Varying an antibody Fv against GldC

The target is gliding motility protein GldC from Bacteroidota.

Target sequence: MPMKNSEIKLNVGLDENNVPEKITWYAEDSSDKPAEAKGVMLTLWDKKENNTLRIDLWTKEMTVEEMRFFCCQTMLTLSDTFLRATGDAENASVLKEFAANFAKKLSVLK

Starting Fv: VH: QVQLQQSGPRLVRPSQTLSLTCAISGDSISKSNSIWSWIRQSPSRGLEWLGRTLYSKGFYNKYAVSVESRITVNPDTSRNQFTLQLNSVTPEDTALYYCARIKETTLYEQYLDYWGQGTLVTVSS VL: QSALTQPASVSGSPGQSITISCTGTSSDIGGMGKVHWYQQHPDKAPKVLLYETSKRASGVSSRFSGSKSGNTASLTISGLQAEDQADYHCQSLDFDGKPVFGGGTKLTVL

Structure prediction before any mutation:
């Protein structure tokens, strides 16, 4: 059977100082039209280097409070990805509990 | 079409175990990243999510805090079904019980796209 | 006690527009990112209407629309019809990724 393709696009509008001003994204599986984001954390396992490549961008509109929330939610969802990919329930639980406790410390949770 | 068919006893005595079964047709309980859940509904608490099992190289369970000490969700791949087991029931567990499939979007949102027909379970002596 | 607050009832006449609100708190819903809506007719299981706040499920009329502002999501039904008389439930995920529901709203078509 031929390989199926699914496209994900990110477009980053920059100001004159190369600071992100607008981020739009599109994924064929989720929407018919592009949507706006204030932040993106993209991580890639580089097949050639066998290492993690990271691209972190956020627009001028992203607040500190929004960034705290974004980071905490990202850690929590990362624990689910870790569990699903490795089957390592014990260490996934450790990561999940850390993320929840960190969110409380940062007042993301009351 | 995905269909969820429920079965199980409608009357359970206090302190006993409530056990319900949800049979799946039109989908597979062991499809990668599929999520299968139980919900109940009562006049006093409305809809209340109870727990789910998730398949990803194996089955992984997550439960609502309110019932986590008493609940088990058991997948059965050979029969393409999953069960709810709720131990030590009281009259407060009287409710209309539903099974449902959770649809997970590429944004990791989760909503319940297919529901069973519902089973009213009464806990009474 | 539900984590999301909905009005207990709403009424409207045929042809009118009505709105049902769903309000969460930051601590109970993990910042209430997206809200999903279900319609439930008497003696029937709920059926998904909207997901990810504003996206209509397959076969759902464009008379149903959704939006969100802050911690409050809204379901709007335009051109109200008799068959819209039902209970409506909102649902989101808490910070730990567990589904949480509103208390439900009974819509009466006069």

Every structure and effect on binding described here is computed by a prediction model, not measured in a laboratory.

In round 1, binding with H:Asn33→Asp is predicted to worsen. (H: and L: mark the heavy and light chains, target residues have no prefix, and each chain is numbered sequentially.) H:Asn33, in CDR-H1, only grazes Arg84. An acid near an arginine looks attractive, but the variant cannot be placed reliably on the target, so the cause is unclear. The starting design remains the incumbent, the best so far, on which each round builds.

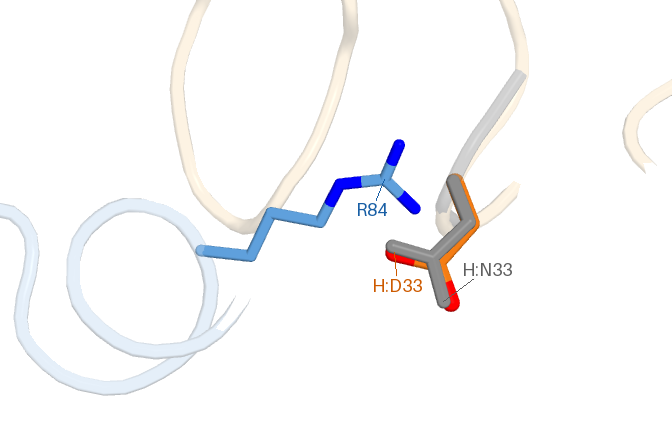
H:Asn33→Asp is overlaid on the earlier pose near Arg84, with the old side chain gray, the new one orange and the target blue. Throughout, dashed lines are the polar contacts of just the one model drawn; the discussion ignores those that don't recur across predictions.

If H:Leu54→Arg is tested in round 2, it is expected to come out behind the incumbent. H:Leu54, in CDR-H2, rests against Arg84. The variant's pose is uncertain, but putting a positive charge beside another plausibly causes repulsion. The leucine stays.

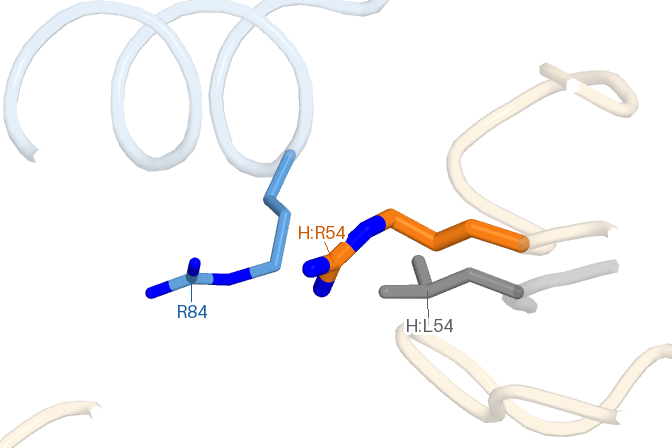
H:Leu54→Arg is shown with target Arg84.

Round 3 brings L:Gly97→Phe, and predicted affinity improves. Glycine at this CDR-L3 position makes no lasting contact, whereas phenylalanine lies against Gln73 and Thr77 on a target helix, probably covering surface that was left bare. Hydrogen bonds also appear from L:Lys55 to the Asp29 backbone and from the L:Phe95 backbone to Gln73. This variant becomes the incumbent.

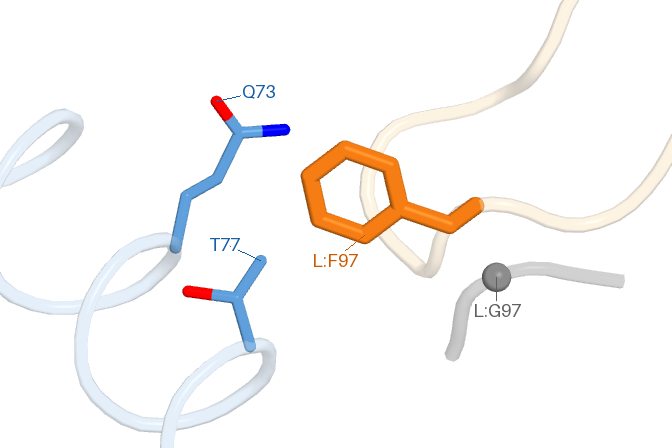
L:Gly97→Phe is shown with target Gln73 and Thr77.

Round 4 compares H:Glu104→Asp with the incumbent, and the computed outcome is strongly negative for binding. H:Glu104, in CDR-H3, forms a salt bridge with Arg84. Aspartate keeps the charge but is a methylene shorter, so it may not reach, though there is no dependable pose to confirm this. Glutamate is retained.

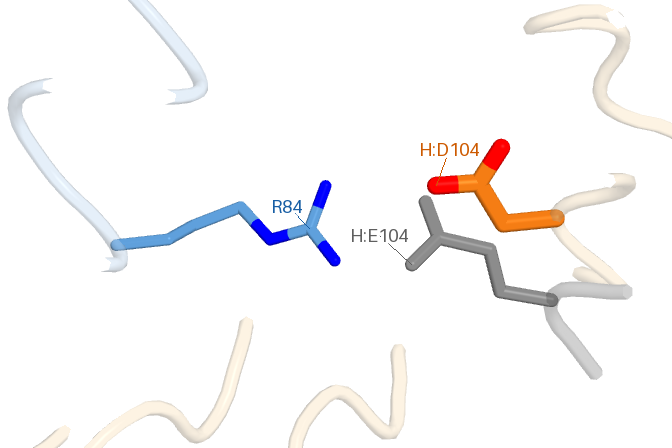
H:Glu104→Asp is shown with target Arg84.

If we introduce L:Asp94→Ile in round 5, we see much looser predicted binding. L:Asp94, in CDR-L3, merely brushes Gln73, and the variant has no settled placement, so contacts do not explain the loss. The aspartate, which stays, may help shape its loop.

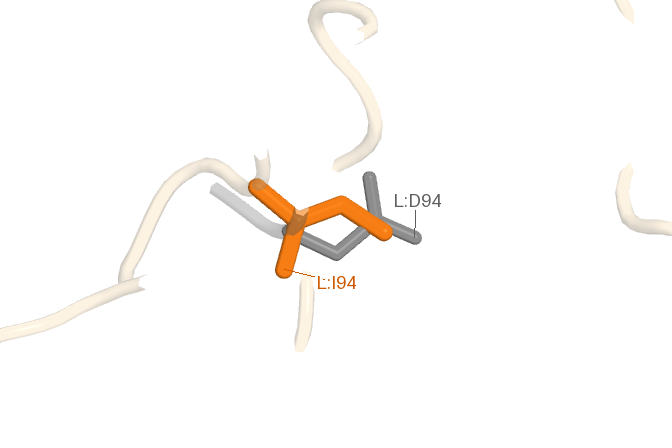
L:Asp94→Ile is overlaid on the earlier pose.

Bearing L:Phe95→Ala in round 6, the Fv is predicted to bind far less strongly. In CDR-L3, L:Phe95 nestles among Phe69, Cys72, Gln73, Leu76, Ala103, Val108 and Leu109. The model cannot position the variant with confidence, but a methyl group would presumably leave this largely hydrophobic pocket unfilled. The mutation is dropped.

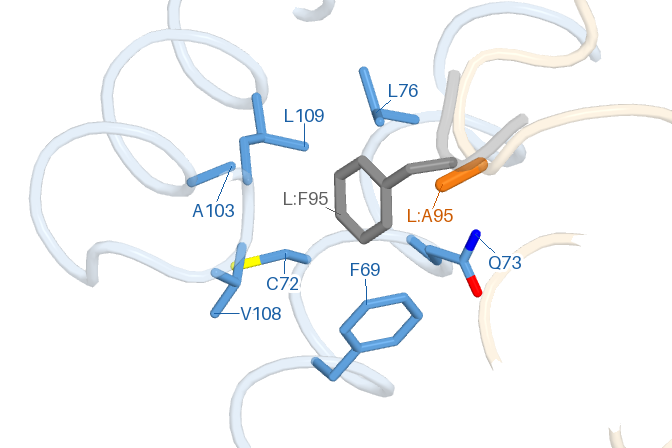
L:Phe95→Ala is overlaid on the earlier pose among target residues including Phe69, Leu76 and Val108.

In round 7, modelled binding with H:Ser56→Glu worsens sharply. H:Ser56, in CDR-H2, sits against Arg84 and hydrogen-bonds to its backbone. No trustworthy pose emerges for glutamate, which is probably too long for that close approach despite its complementary charge. Serine remains.

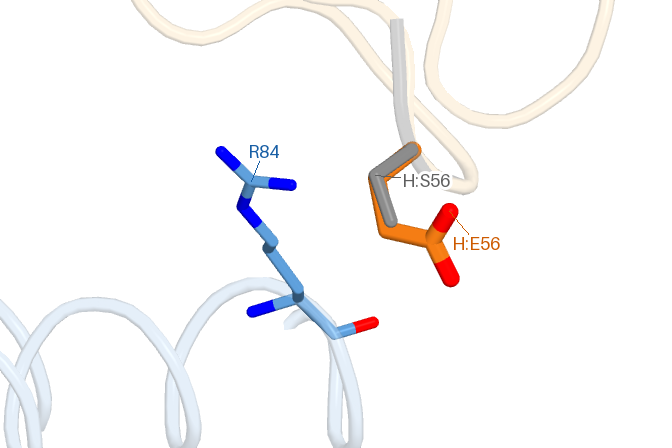
H:Ser56→Glu is overlaid on the earlier pose beside target Arg84.

Tested in round 8, H:Tyr60→Phe is predicted to fall behind the incumbent. H:Tyr60, in CDR-H2, contacts Leu83 and Ala89 and hydrogen-bonds to the Gly87 backbone. Phenylalanine keeps the ring without the hydroxyl, which suggests that the polar tip matters, although the variant's geometry is unresolved. The incumbent stands.

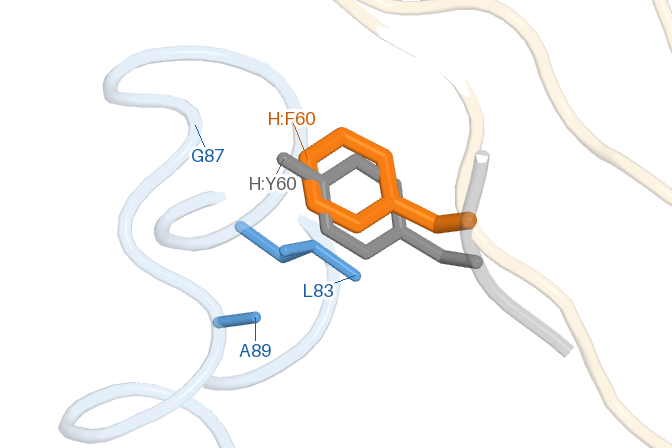
H:Tyr60→Phe is shown with target Leu83, Gly87 and Ala89.

Round 9 tries H:Tyr60→Leu, and computed affinity worsens. Again the placement is doubtful. Leucine is hydrophobic enough to suit Leu83 and Ala89, but like phenylalanine it has no hydroxyl to offer Gly87, a shared lack that could explain both results. Tyrosine is kept.

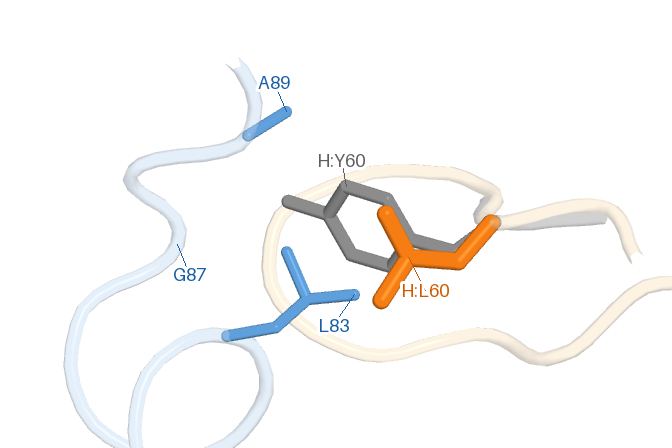
H:Tyr60→Leu is overlaid on the earlier pose with target Leu83, Gly87 and Ala89.

Round 10 sets H:Leu107→Ile against the incumbent, and the computed outcome is negative for binding. H:Leu107, in CDR-H3, leans on Trp25 and Ser30. Isoleucine has the same size but branches nearer the backbone, which may spoil the fit, though its contacts cannot be read reliably. Leucine stays.

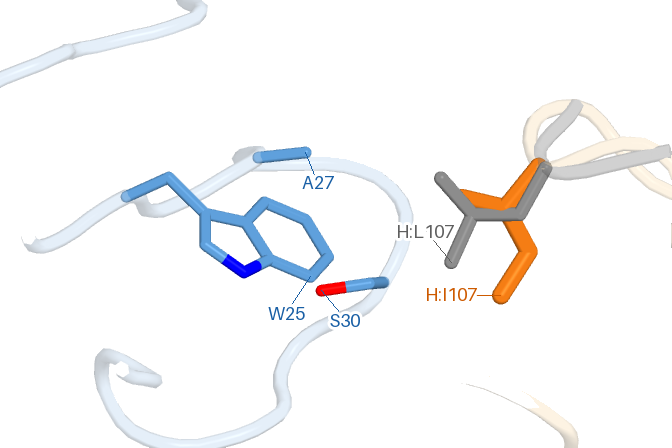
H:Leu107→Ile is overlaid on the earlier pose with target Trp25, Ala27 and Ser30.

If we introduce H:Thr106→Arg in round 11, we see much tighter predicted binding. The CDR-H3 threonine hardly reaches Asp29, while the longer, positive arginine forms a salt bridge with it and a hydrogen bond to Ser6. These bonds likely drive the gain. Elsewhere, L:Ile29 picks up Glu65 and Glu66, L:Lys55 loses its contacts with Asp29 and Ser30, and H:Glu104 comes near the similarly charged Asp80. The arginine is carried forward.

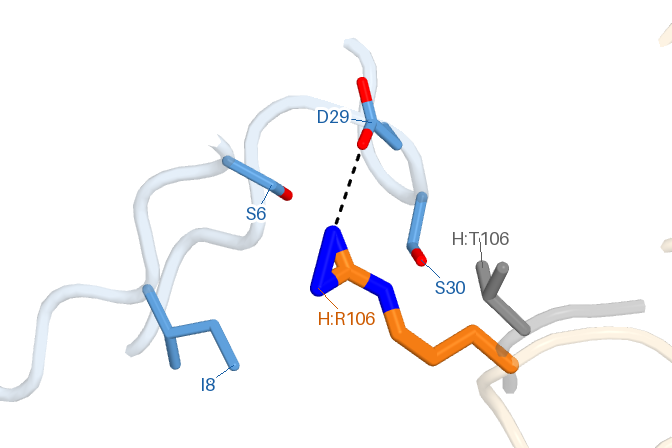
H:Thr106→Arg is shown with target Ser6, Ile8, Asp29 and Ser30.

Bearing H:Tyr108→Leu + L:Ile29→Arg in round 12, the Fv is expected to bind less strongly. In CDR-H3, leucine touches Thr77 as tyrosine does. In CDR-L1, isoleucine lies against Glu65, Glu66 and Phe69, but arginine only skims Phe69 and pairs with neither acid. H:Glu104 is no longer close to Asp80. Either mutation could be responsible for the decline, and neither is kept.

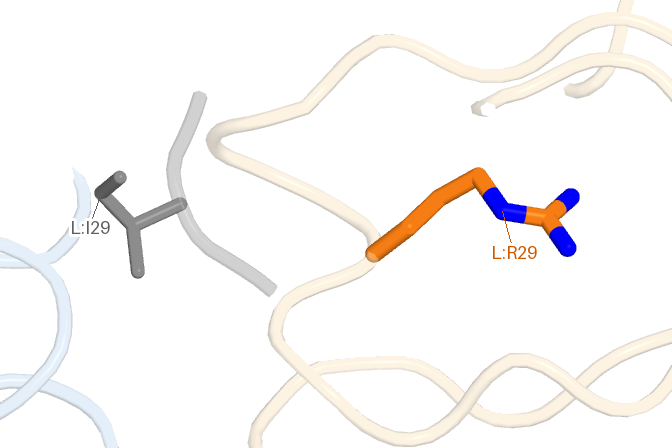
L:Ile29→Arg is shown with the old binder overlaid on the new pose.

In round 13, predicted binding with H:Leu107→Tyr worsens. Tyrosine keeps the Ser30 contact and adds packing and a hydrogen bond with Asp29, but gives up Trp25, while L:Ile29 loses Glu65 and Glu66. Together with the isoleucine result, this suggests that leucine's particular shape suits the surface by Trp25. The incumbent is unchanged.

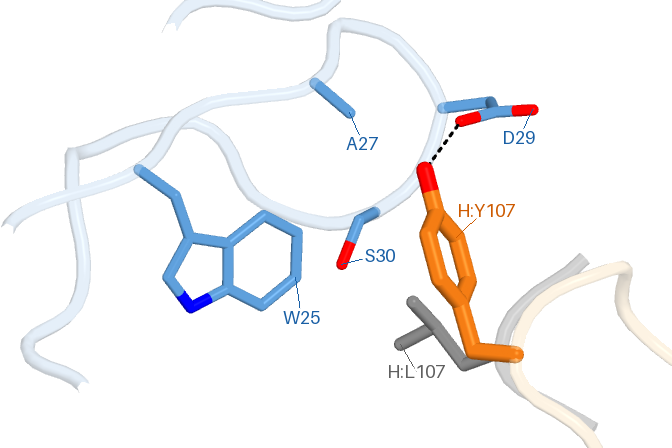
H:Leu107→Tyr is shown with target Trp25, Ala27, Asp29 and Ser30.

If L:Ile29→Gly + L:Asp96→Met is tested in round 14, it is expected to come out ahead of the incumbent. Glycine gives up the packing against Glu65, Glu66 and Phe69 but makes a main-chain hydrogen bond to the Val108 backbone, perhaps because it can approach more closely. In CDR-L3, L:Asp96, salt-bridged to target Lys96 in the starting design, by now only grazes Leu76. Methionine lays a flexible, nonpolar side chain against Leu76 and Ala100. H:Lys57 also trades packing against Ala85 for a hydrogen bond to its backbone. Both mutations are carried forward, and the credit cannot be divided.

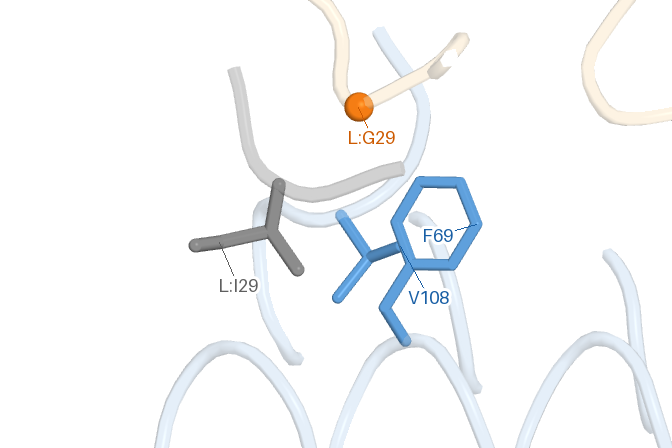
L:Ile29→Gly is shown near target Phe69 and Val108, with the old binder overlaid on the new pose.

Round 15 brings H:Leu54→Asp + L:Phe95→Leu, and predicted affinity worsens greatly. Aspartate scarcely meets Arg84, against which H:Leu54 rests. L:Leu95 reaches only Phe69 and Val108 in the pocket and loses the backbone hydrogen bond to Gln73. Among other shifts, H:Arg52 comes close to the likewise positive Arg84. Lost packing at either site could account for the result, and both mutations are discarded.

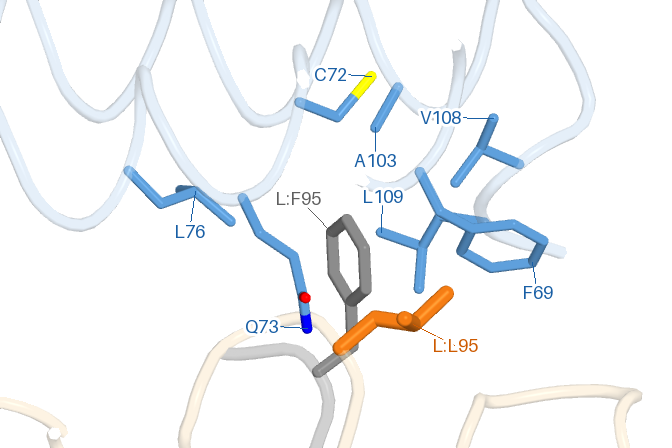
L:Phe95→Leu is shown among target residues including Phe69, Gln73, Leu76 and Val108.

Round 16 compares L:Lys55→Ile + L:Phe97→Trp with the incumbent, and the computed outcome is strongly negative for binding. L:Lys55, in CDR-L2, rests on Ser30 in the incumbent, whereas isoleucine makes only glancing contact. Tryptophan keeps Gln73 but loses the phenylalanine's contacts with Leu76 and Thr77. H:Tyr108 also leaves Thr77, and L:Met96 leaves Ala100. The larger ring may displace its neighbours, though its effect is not isolated. The pair is set aside.

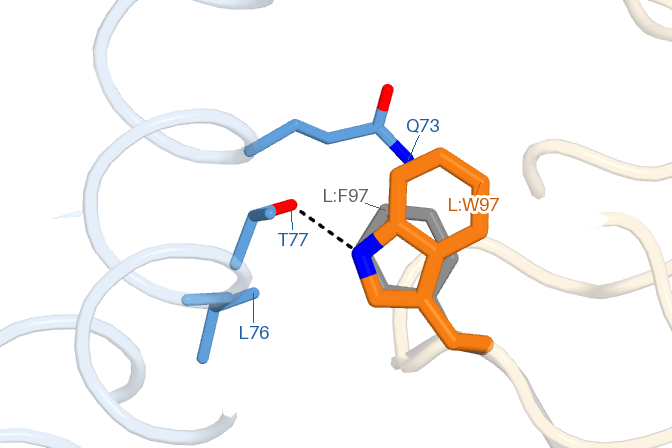
L:Phe97→Trp is shown with target Gln73, Leu76 and Thr77.

The best design overall comes from round 14 and carries H:Thr106→Arg + L:Ile29→Gly + L:Asp96→Met + L:Gly97→Phe. It is predicted to bind far better than the start, with moderate confidence in the modelled interface.

Its sequence: VH: QVQLQQSGPRLVRPSQTLSLTCAISGDSISKSNSIWSWIRQSPSRGLEWLGRTLYSKGFYNKYAVSVESRITVNPDTSRNQFTLQLNSVTPEDTALYYCARIKETRLYEQYLDYWGQGTLVTVSS VL: QSALTQPASVSGSPGQSITISCTGTSSDGGGMGKVHWYQQHPDKAPKVLLYETSKRASGVSSRFSGSKSGNTASLTISGLQAEDQADYHCQSLDFMFKPVFGGGTKLTVL

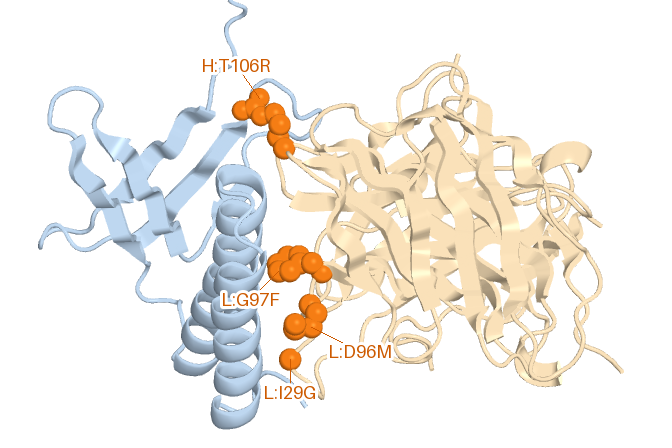
The final complex is shown with the target pale blue, the binder pale orange and the side chains that differ from the start as orange spheres.

Against GldC, the predictions favor a nonpolar CDR-L3 surface on the target's helices: L:Phe95 in the pocket around Phe69, Leu76 and Val108, and L:Phe97 across Gln73, Leu76 and Thr77. L:Met96 against Leu76 and Ala100 is favored jointly with L:Gly29 at the Val108 backbone.

In the heavy chain, they favor surrounding Arg84 with nonpolar H:Leu54, small, hydrogen-bonding H:Ser56 and an acid with the reach of H:Glu104. They also favor a long positive side chain, H:Arg106, facing Asp29, the hydroxyl-bearing ring of H:Tyr60 by Leu83 and Ala89, and H:Leu107 against Trp25.

The predictions argue against shrinking L:Phe95, swapping L:Asp94 for a branched hydrophobic residue, or adding charges around Arg84, even complementary ones. Conservative swaps at H:Tyr60, H:Glu104 and H:Leu107 fare poorly too. Each modelled gain instead involves giving a weakly engaged position a side chain with the reach and chemistry to meet the nearby target surface.